Client: The target is an acyl carrier protein from Micromonospora, and the binder is a nanobody. What makes the site chemically awkward?

Consultant: It is oily and charged at once. Leucine, methionine and phenylalanine side chains from helices and a neighbouring loop make a greasy surface, but acidic residues sit among them and a basic one lies nearby. A binder has to bury the oil without leaving the charges unanswered. Structures and outcomes alike are computed by a prediction model, and no experiment has confirmed any of them.

Client: Here are the sequences, each numbered straight along the chain rather than by an antibody scheme.
The target: MPIQESELIDTVKRVLADVTHDDAVLEMDLDTQLREDLGIDSMTSLTFLMALEDAVDGFFVDATTLEAEHFQTIGSIYEYVRTQLSTAKIA
The starting nanobody: QVQLVESGGGLVQAGGSLRLSCAASGSISNVLFTGWYRQAPGKQRELVATISADGRIDYADSVKGRFTISRDNAKNTVYLQMNSLKPEDTAVYYCRHILFDDSGLHSYWGQGTQVTVSS

Predicted complex (target, then binder):
């Protein structure tokens, strides 16, 4: 597994732990559901995305690409971030 | 549930100014992005300006320096100040909100307001 991807997963979890004020997130698996398991409300969702932009260099949420499915699990939001980093380099 | 109403369009001579408003029927505190789009006759709808929740603003190259987007959360309204208008700015202008609610991420559009710039 590339070290770059491992660091990104850890970063996503740290940001999520910070905005939820719950360090248990750091040990959760990628299938953990943001709304059903962590109870993230709309304000926390917004805060989390803005914090990710600050924490992940070169990552910006794109209004034309973000979809509801990206915001389901720790894993799905990680995949969105990874995809956006790759797309930004190509574009 | 949010309803969006654009206003402020009309007929104006080239070089003039208009201020468009996008008033929301409910709170916009959870809005991730607001965008102004326009569609001219015979053309595809294009993004003109965006403002994000943290205040990041982007403009299309064709309007940069002439248009200013702003937001007033207390009035649940987003504005587009359009200065130095040109005939090519003639279009129907739409606002769009992308926001989170209790069921997830949603997108809402206004009905559009006509801007006509005569030479």
């Amino acid at each position: 597994m590339p070290i770059q991807e491992s660091e990104l997963i850890d970063t996503v979890k740290r940001v999520l732990a910070d905005v939820t004020h719950d360090d248990a997130v750091l040990e959760m698996d990628l299938d953990t559901q943001l709304r059903e398991d962590l109870g993230i409300d709309s304000m926390t969702s917004l805060t989390f995305l803005m914090a990710l932009e600050d924490a992940v260099d070169g990552f910006f949420v794109d209004a034309t690409t973000l979809e509801a499915e990206h915001f389901q699990t720790i894993g799905s939001i990680y995949e969105y971030v990874r995809t956006q980093l790759s797309t930004a380099k190509i574009a | 549930q949010v309803q969006l109403v654009e206003s402020g369009g009309g007929l104006v001579q080239a070089g003039g100014s208009l201020r468009l408003s996008c008033a929301a029927s409910g709170s916009i505190s959870n809005v991730l992005f607001t965008g102004w789009y326009r569609q001219a006759p015979g053309k595809q709808r294009e993004l003109v300006a965006t403002i994000s929740a943290d205040g990041r603003i982007d403009y299309a190259d064709s309007v940069k320096g002439r248009f200013t987007i702003s937001r007033d959360n207390a009035k649940n309204t987003v504005y587009l100040q359009m200065n130095s208008l040109k005939p090519e700015d003639t279009a129907v202008y739409y606002c769009r909100h992308i926001l989170f609610d209790d069921s997830g991420l949603h997108s809402y559009w206004g009905q559009g307001t006509q801007v006509t710039v005569s030479s």

Consultant: That nanobody is the current lead until something displaces it. The model does not settle on a reliable way of docking it, so at first there are no trustworthy contacts to reason from.

Client: The first design makes one swap in the binder's first loop, CDR1: L to W at position 32. Does it sacrifice binding strength?

Consultant: Yes, some predicted strength is sacrificed, and the lead stays as it is. Both residues are hydrophobic, but tryptophan is much larger and aromatic. Neither version gets a dependable pose, so no contacts are available to explain the drop.

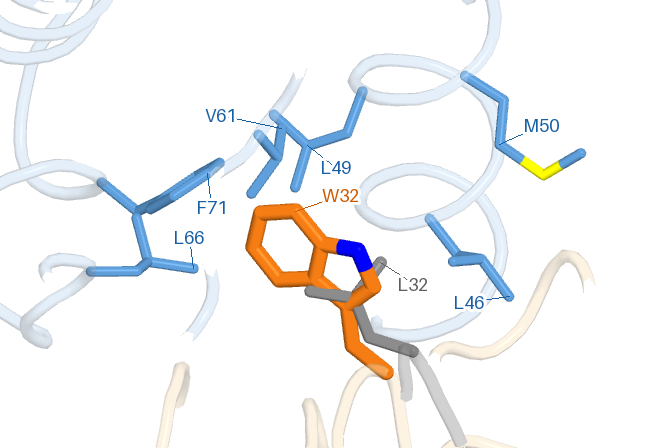
L to W at position 32, with the old side chain in gray, the new one in orange and the target's residues, including L46, L49 and M50, in blue. Dashes in these pictures mark polar contacts in a single prediction; the text goes by what most predictions agree on, which may be fewer bonds.

Client: Next, D to N at position 54 in the second loop, CDR2. Gain, loss or no change?

Consultant: Gain, by prediction, and this design becomes the current lead. D54 has no reliable contact to describe, whereas N54 packs against the target's M50. The swap keeps the side chain about the same size but removes its negative charge. The target's acidic E53 is close by, so a plausible inference is that losing the charge eases a repulsion.

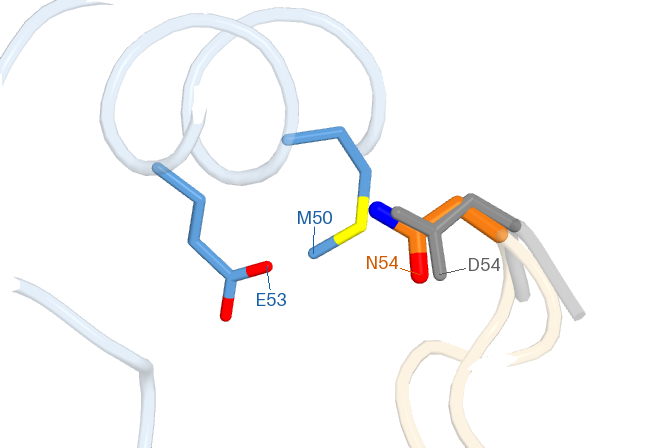
D to N at position 54, shown with the target's M50 and E53.

Client: Staying in CDR2, what verdict would you give R to Y at position 56?

Consultant: Unfavourable; predicted binding goes down, and the lead is kept. In the lead, R56 does three jobs: it forms a salt bridge with the target's E53, lies against F60, and hydrogen-bonds to the backbone of V61. With Y56 the model no longer finds a trustworthy pose. Tyrosine is aromatic and can hydrogen-bond, but it has no positive charge to pair with E53, which probably matters here.

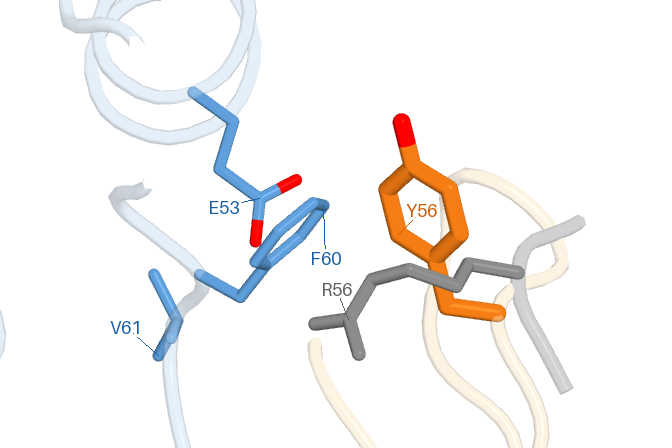
R to Y at position 56, shown with the target's E53, F60 and V61.

Client: Now the third loop, CDR3, with S to Y at position 103. Rank it against the current lead: which is expected to bind more strongly?

Consultant: Neither; the two look equivalent in the prediction, so the lead does not change. S103 only grazes the target's R35, and Y103 does no more than that despite its much larger ring. The likely reason for the flat result is that this side chain has little to do with the interface.

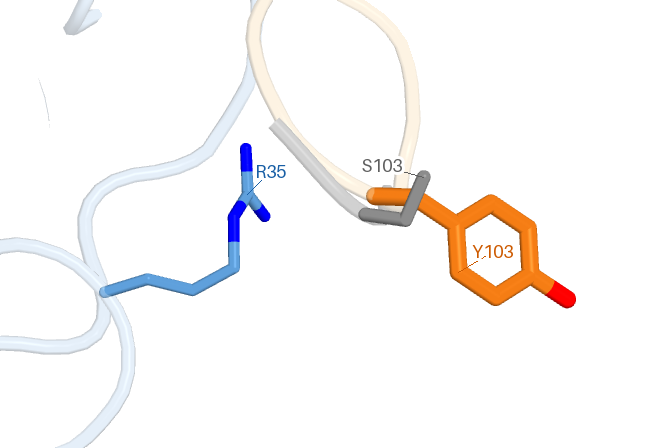
S to Y at position 103, shown with the target's R35.

Client: Back to position 56, this time R to L. Does binding get better or worse?

Consultant: Worse, most likely, and the lead stands. The contacts at stake are the same: R56's salt bridge with the target's E53, its packing on F60 and its hydrogen bond to the backbone of V61. With L56 the confident pose disappears again. Leucine could still offer an oily surface to F60, but it can neither pair with an acid nor hydrogen-bond through its side chain.

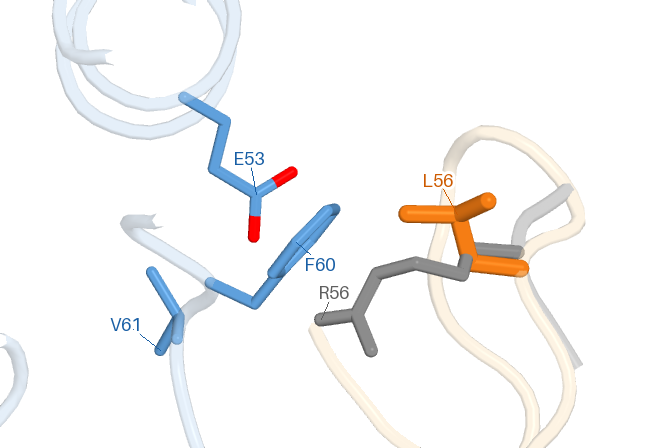
R to L at position 56, shown with the target's E53, F60 and V61.

Client: If the binder carried H to Q at position 106, near the end of CDR3, would its binding get stronger?

Consultant: Yes, the model expects it to get stronger, and this design becomes the current lead. The cause is not visible at the position itself, because neither H106 nor Q106 holds a steady contact with the target. The change appears in CDR1, where the binder's N30 now hydrogen-bonds to the target's S42 and packs on S42 and M43. The swap may act indirectly, but the contacts do not show how.

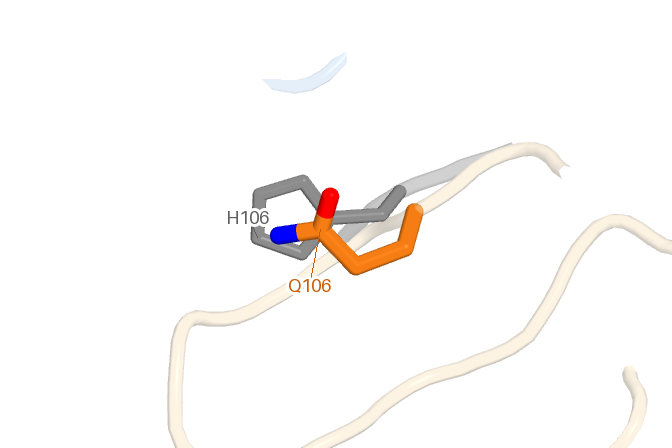
H to Q at position 106, where no target residue is close enough to be drawn.

Client: Also in CDR3, does F to W at position 100 sacrifice binding strength?

Consultant: Yes, a great deal of it, according to the prediction, so the lead is kept. F100 is buried in the oily part of the site, against the target's S42, S45, L46, L49 and F71. With W100 no reliable pose remains. Tryptophan is also aromatic and hydrophobic, so its greater bulk is the likelier problem.

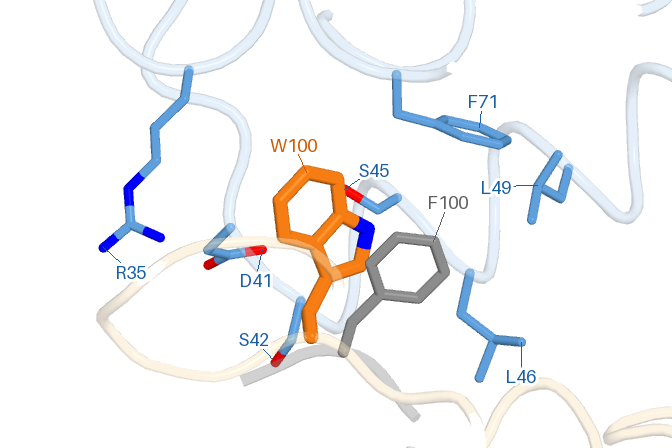
F to W at position 100, shown with target residues including S42, L46, L49 and F71.

Client: S to P at position 103: gain, loss or no change?

Consultant: Loss, in the model's view, and the lead stays. P103 brushes the target's R35 just as lightly as S103 does, so the direct contact does not account for the drop. What goes missing is elsewhere: N30's hydrogen bond to the target's S42. Proline is unusually rigid, so it may disturb the shape of the binder, though that is only an inference.

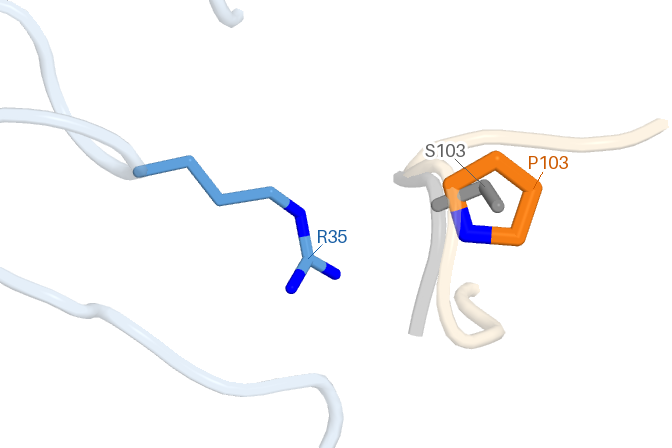
S to P at position 103, shown with the target's R35.

Client: What verdict would you give L to R at position 105, in the same loop?

Consultant: Strongly unfavourable; predicted binding falls a long way, and the lead is unchanged. L105 packs on the target's L66, E67 and A68. Once it is R105, the model has no trustworthy pose. Arginine might seem a fair partner for the acidic E67, but the swap puts a charge where an oily side chain was packed, and that is the probable cost.

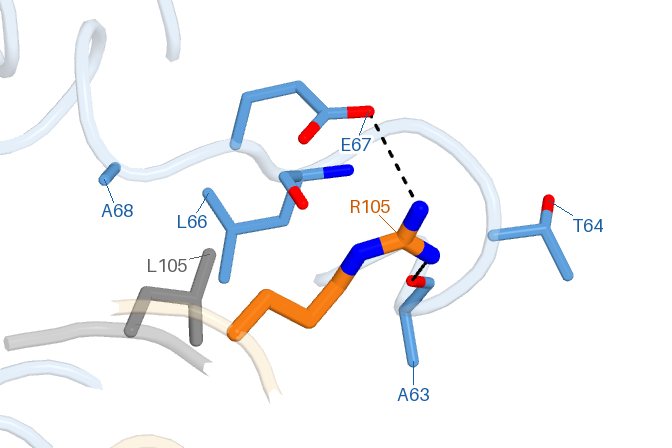
L to R at position 105, shown with target residues including L66, E67 and A68.

Client: In CDR1, rank F to Y at position 33 against the current lead. Which should bind more strongly?

Consultant: The current lead, by prediction, so it remains in place. F33 packs on the target's V61, D62 and A63. Y33 keeps V61 and A63, loses D62, and adds a hydrogen bond to the backbone of V61. The binder's R96 also gains one to the backbone of A63. Two new hydrogen bonds alongside a worse result is a puzzle, and the contacts do not resolve it.

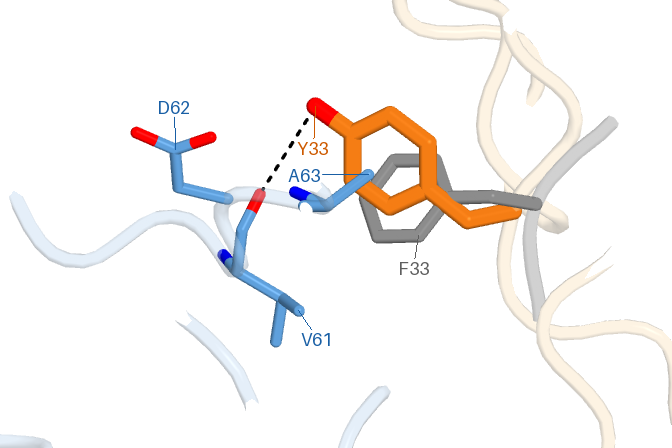
F to Y at position 33, shown with the target's V61, D62 and A63.

Client: D to E at position 101 in CDR3 keeps the charge. Is binding better or worse with it?

Consultant: Much worse, most likely, and the lead is kept. D101 makes only slight contact with the target's S42, yet with E101 the confident pose is gone. Since both side chains are acidic, the difference lies in glutamate's extra length, which this spot apparently does not accommodate. The light contact alone would not have suggested so large an effect.

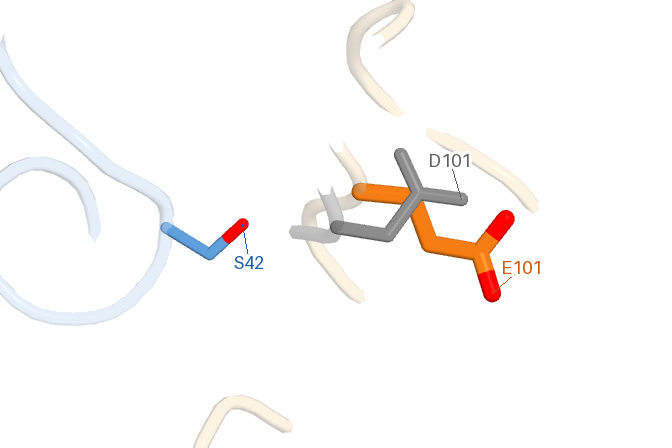
D to E at position 101, shown with the target's S42.

Client: If the binder carried T to A at position 34, at the end of CDR1, would its binding get stronger?

Consultant: Yes, much stronger by prediction, and this design becomes the current lead. Neither T34 nor A34 holds a steady contact with the target. The one recorded gain is a hydrogen bond from the binder's R96 to the backbone of the target's A63. That same bond appeared with Y33, which ranked worse, so it cannot be the whole explanation. Alanine is smaller and lacks the hydroxyl, but how that helps is not visible.

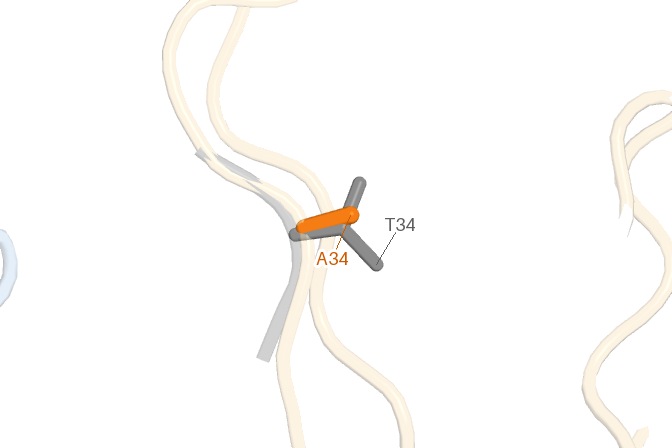
T to A at position 34, where no target residue is close enough to be drawn.

Client: Position 100 again, now F to L. Does that sacrifice strength?

Consultant: Yes, a large amount in the prediction, and the lead stands. F100 still packs on the target's S42, S45, L46, L49 and F71, and L100 leaves no dependable pose. Leucine is oily but smaller and not aromatic. Together with the tryptophan result, this suggests that being hydrophobic is not enough here and that phenylalanine's size and shape suit the site.

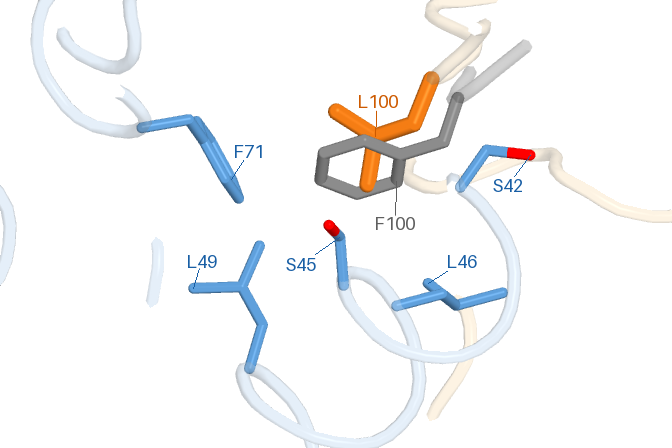
F to L at position 100, shown with the target's S42, S45, L46, L49 and F71.

Client: L to W at position 32 deserves another look on the current lead. Gain, loss or no change?

Consultant: Loss, and a large one by prediction, so the lead stays. This time there are contacts to compare. L32 packs on the target's L46 and L49; W32 covers both and also reaches M50, E53 and V61. Around it, N30 now packs on L46, while the binder's A53 leaves L46 for M50. Wider contact does not mean stronger predicted binding here. Perhaps the bulky ring disturbs its neighbours.

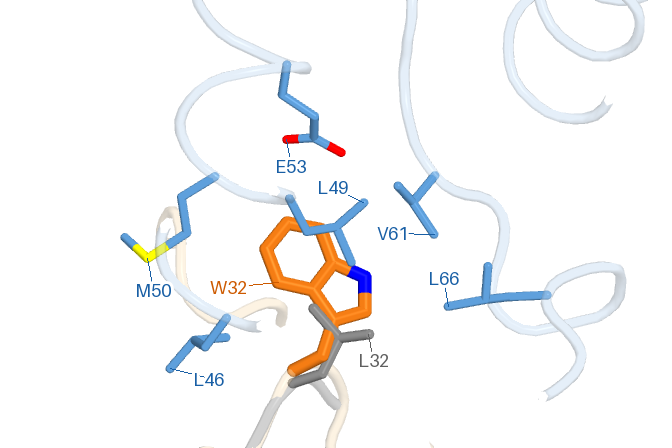
L to W at position 32 on the later lead, shown with target residues including L46, L49, M50 and E53.

Client: And S to Y at position 103, also repeated on the current lead. Your verdict?

Consultant: Neutral; predicted binding is flat, and the lead is unchanged. Y103 touches the target's R35 as faintly as S103 does. The background has changed since the earlier attempt, but the side chain still seems to contribute little.

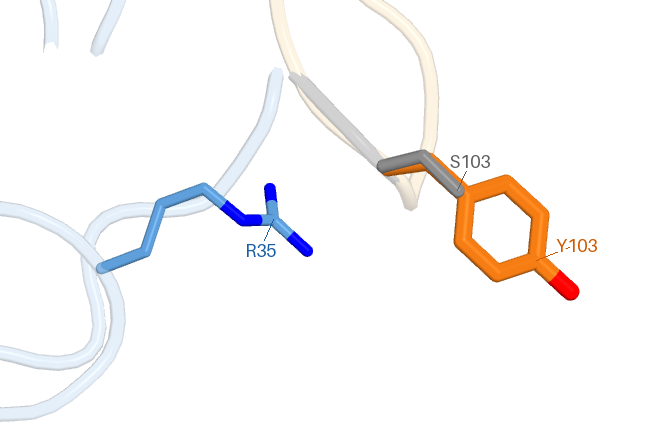
S to Y at position 103 on the later lead, shown with the target's R35.

Client: Rank D to T at position 58, in CDR2, against the current lead.

Consultant: Neither is favoured; they look equivalent in the prediction, so the lead is retained. D58 has no steady contact with the target, and nor does T58. Removing a negative charge there changes little, presumably because the side chain is not engaged.

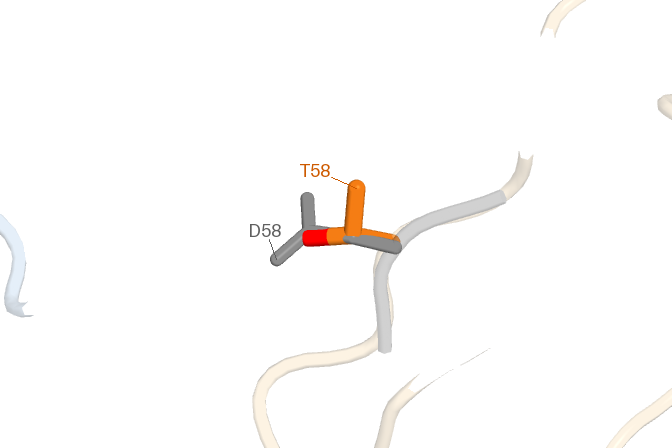
D to T at position 58, where no target residue is close enough to be drawn.

Client: Which design is the overall best, then?

Consultant: The one carrying three swaps: D to N at position 54, H to Q at 106 and T to A at 34. It is predicted to bind far better than the starting nanobody, with moderate confidence in its interface.
The final sequence: QVQLVESGGGLVQAGGSLRLSCAASGSISNVLFAGWYRQAPGKQRELVATISANGRIDYADSVKGRFTISRDNAKNTVYLQMNSLKPEDTAVYYCRHILFDDSGLQSYWGQGTQVTVSS

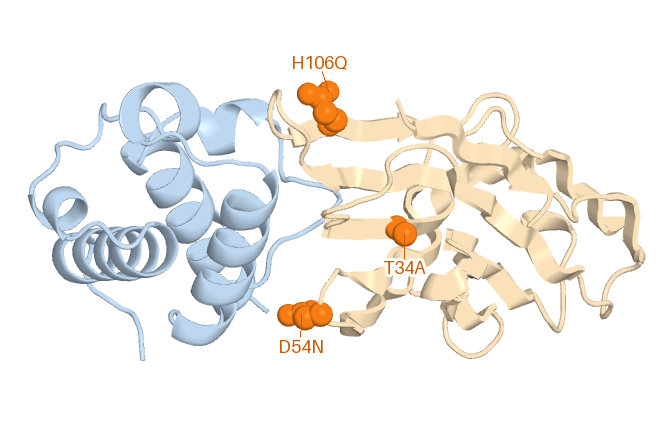
The whole final complex, with the target in pale blue, the binder in pale orange and the side chains that differ from the start as orange spheres.

Client: What does this target want from a binder?

Consultant: The predictions favor an oily core with one well-placed positive charge. Phenylalanine at 100 is the clearest demand: it fills the patch around the target's S42, L46, L49 and F71, and both a larger and a smaller hydrophobic residue fail badly. Leucine is favored at 32, over L46 and L49, and at 105, against L66, E67 and A68; avoid tryptophan at the first and arginine at the second. At 33, phenylalanine ranks above tyrosine.

Among the polar positions, keep arginine at 56, where it pairs with E53; neither tyrosine nor leucine replaces it. Asparagine at 54 is preferred to aspartate, and in the final model it packs on M50 and hydrogen-bonds to E53. Keep aspartate at 101, since even glutamate is heavily penalised. N30 reaches S42 and M43, but no swap tests it directly.

Away from direct contact, glutamine at 106 and alanine at 34 are favored for reasons the contacts leave open. Position 103 accepts tyrosine but not proline, and 58 accepts threonine. Above all, avoid judging a swap by how much surface it touches: tryptophan at 32 touches more and is still predicted to bind far worse.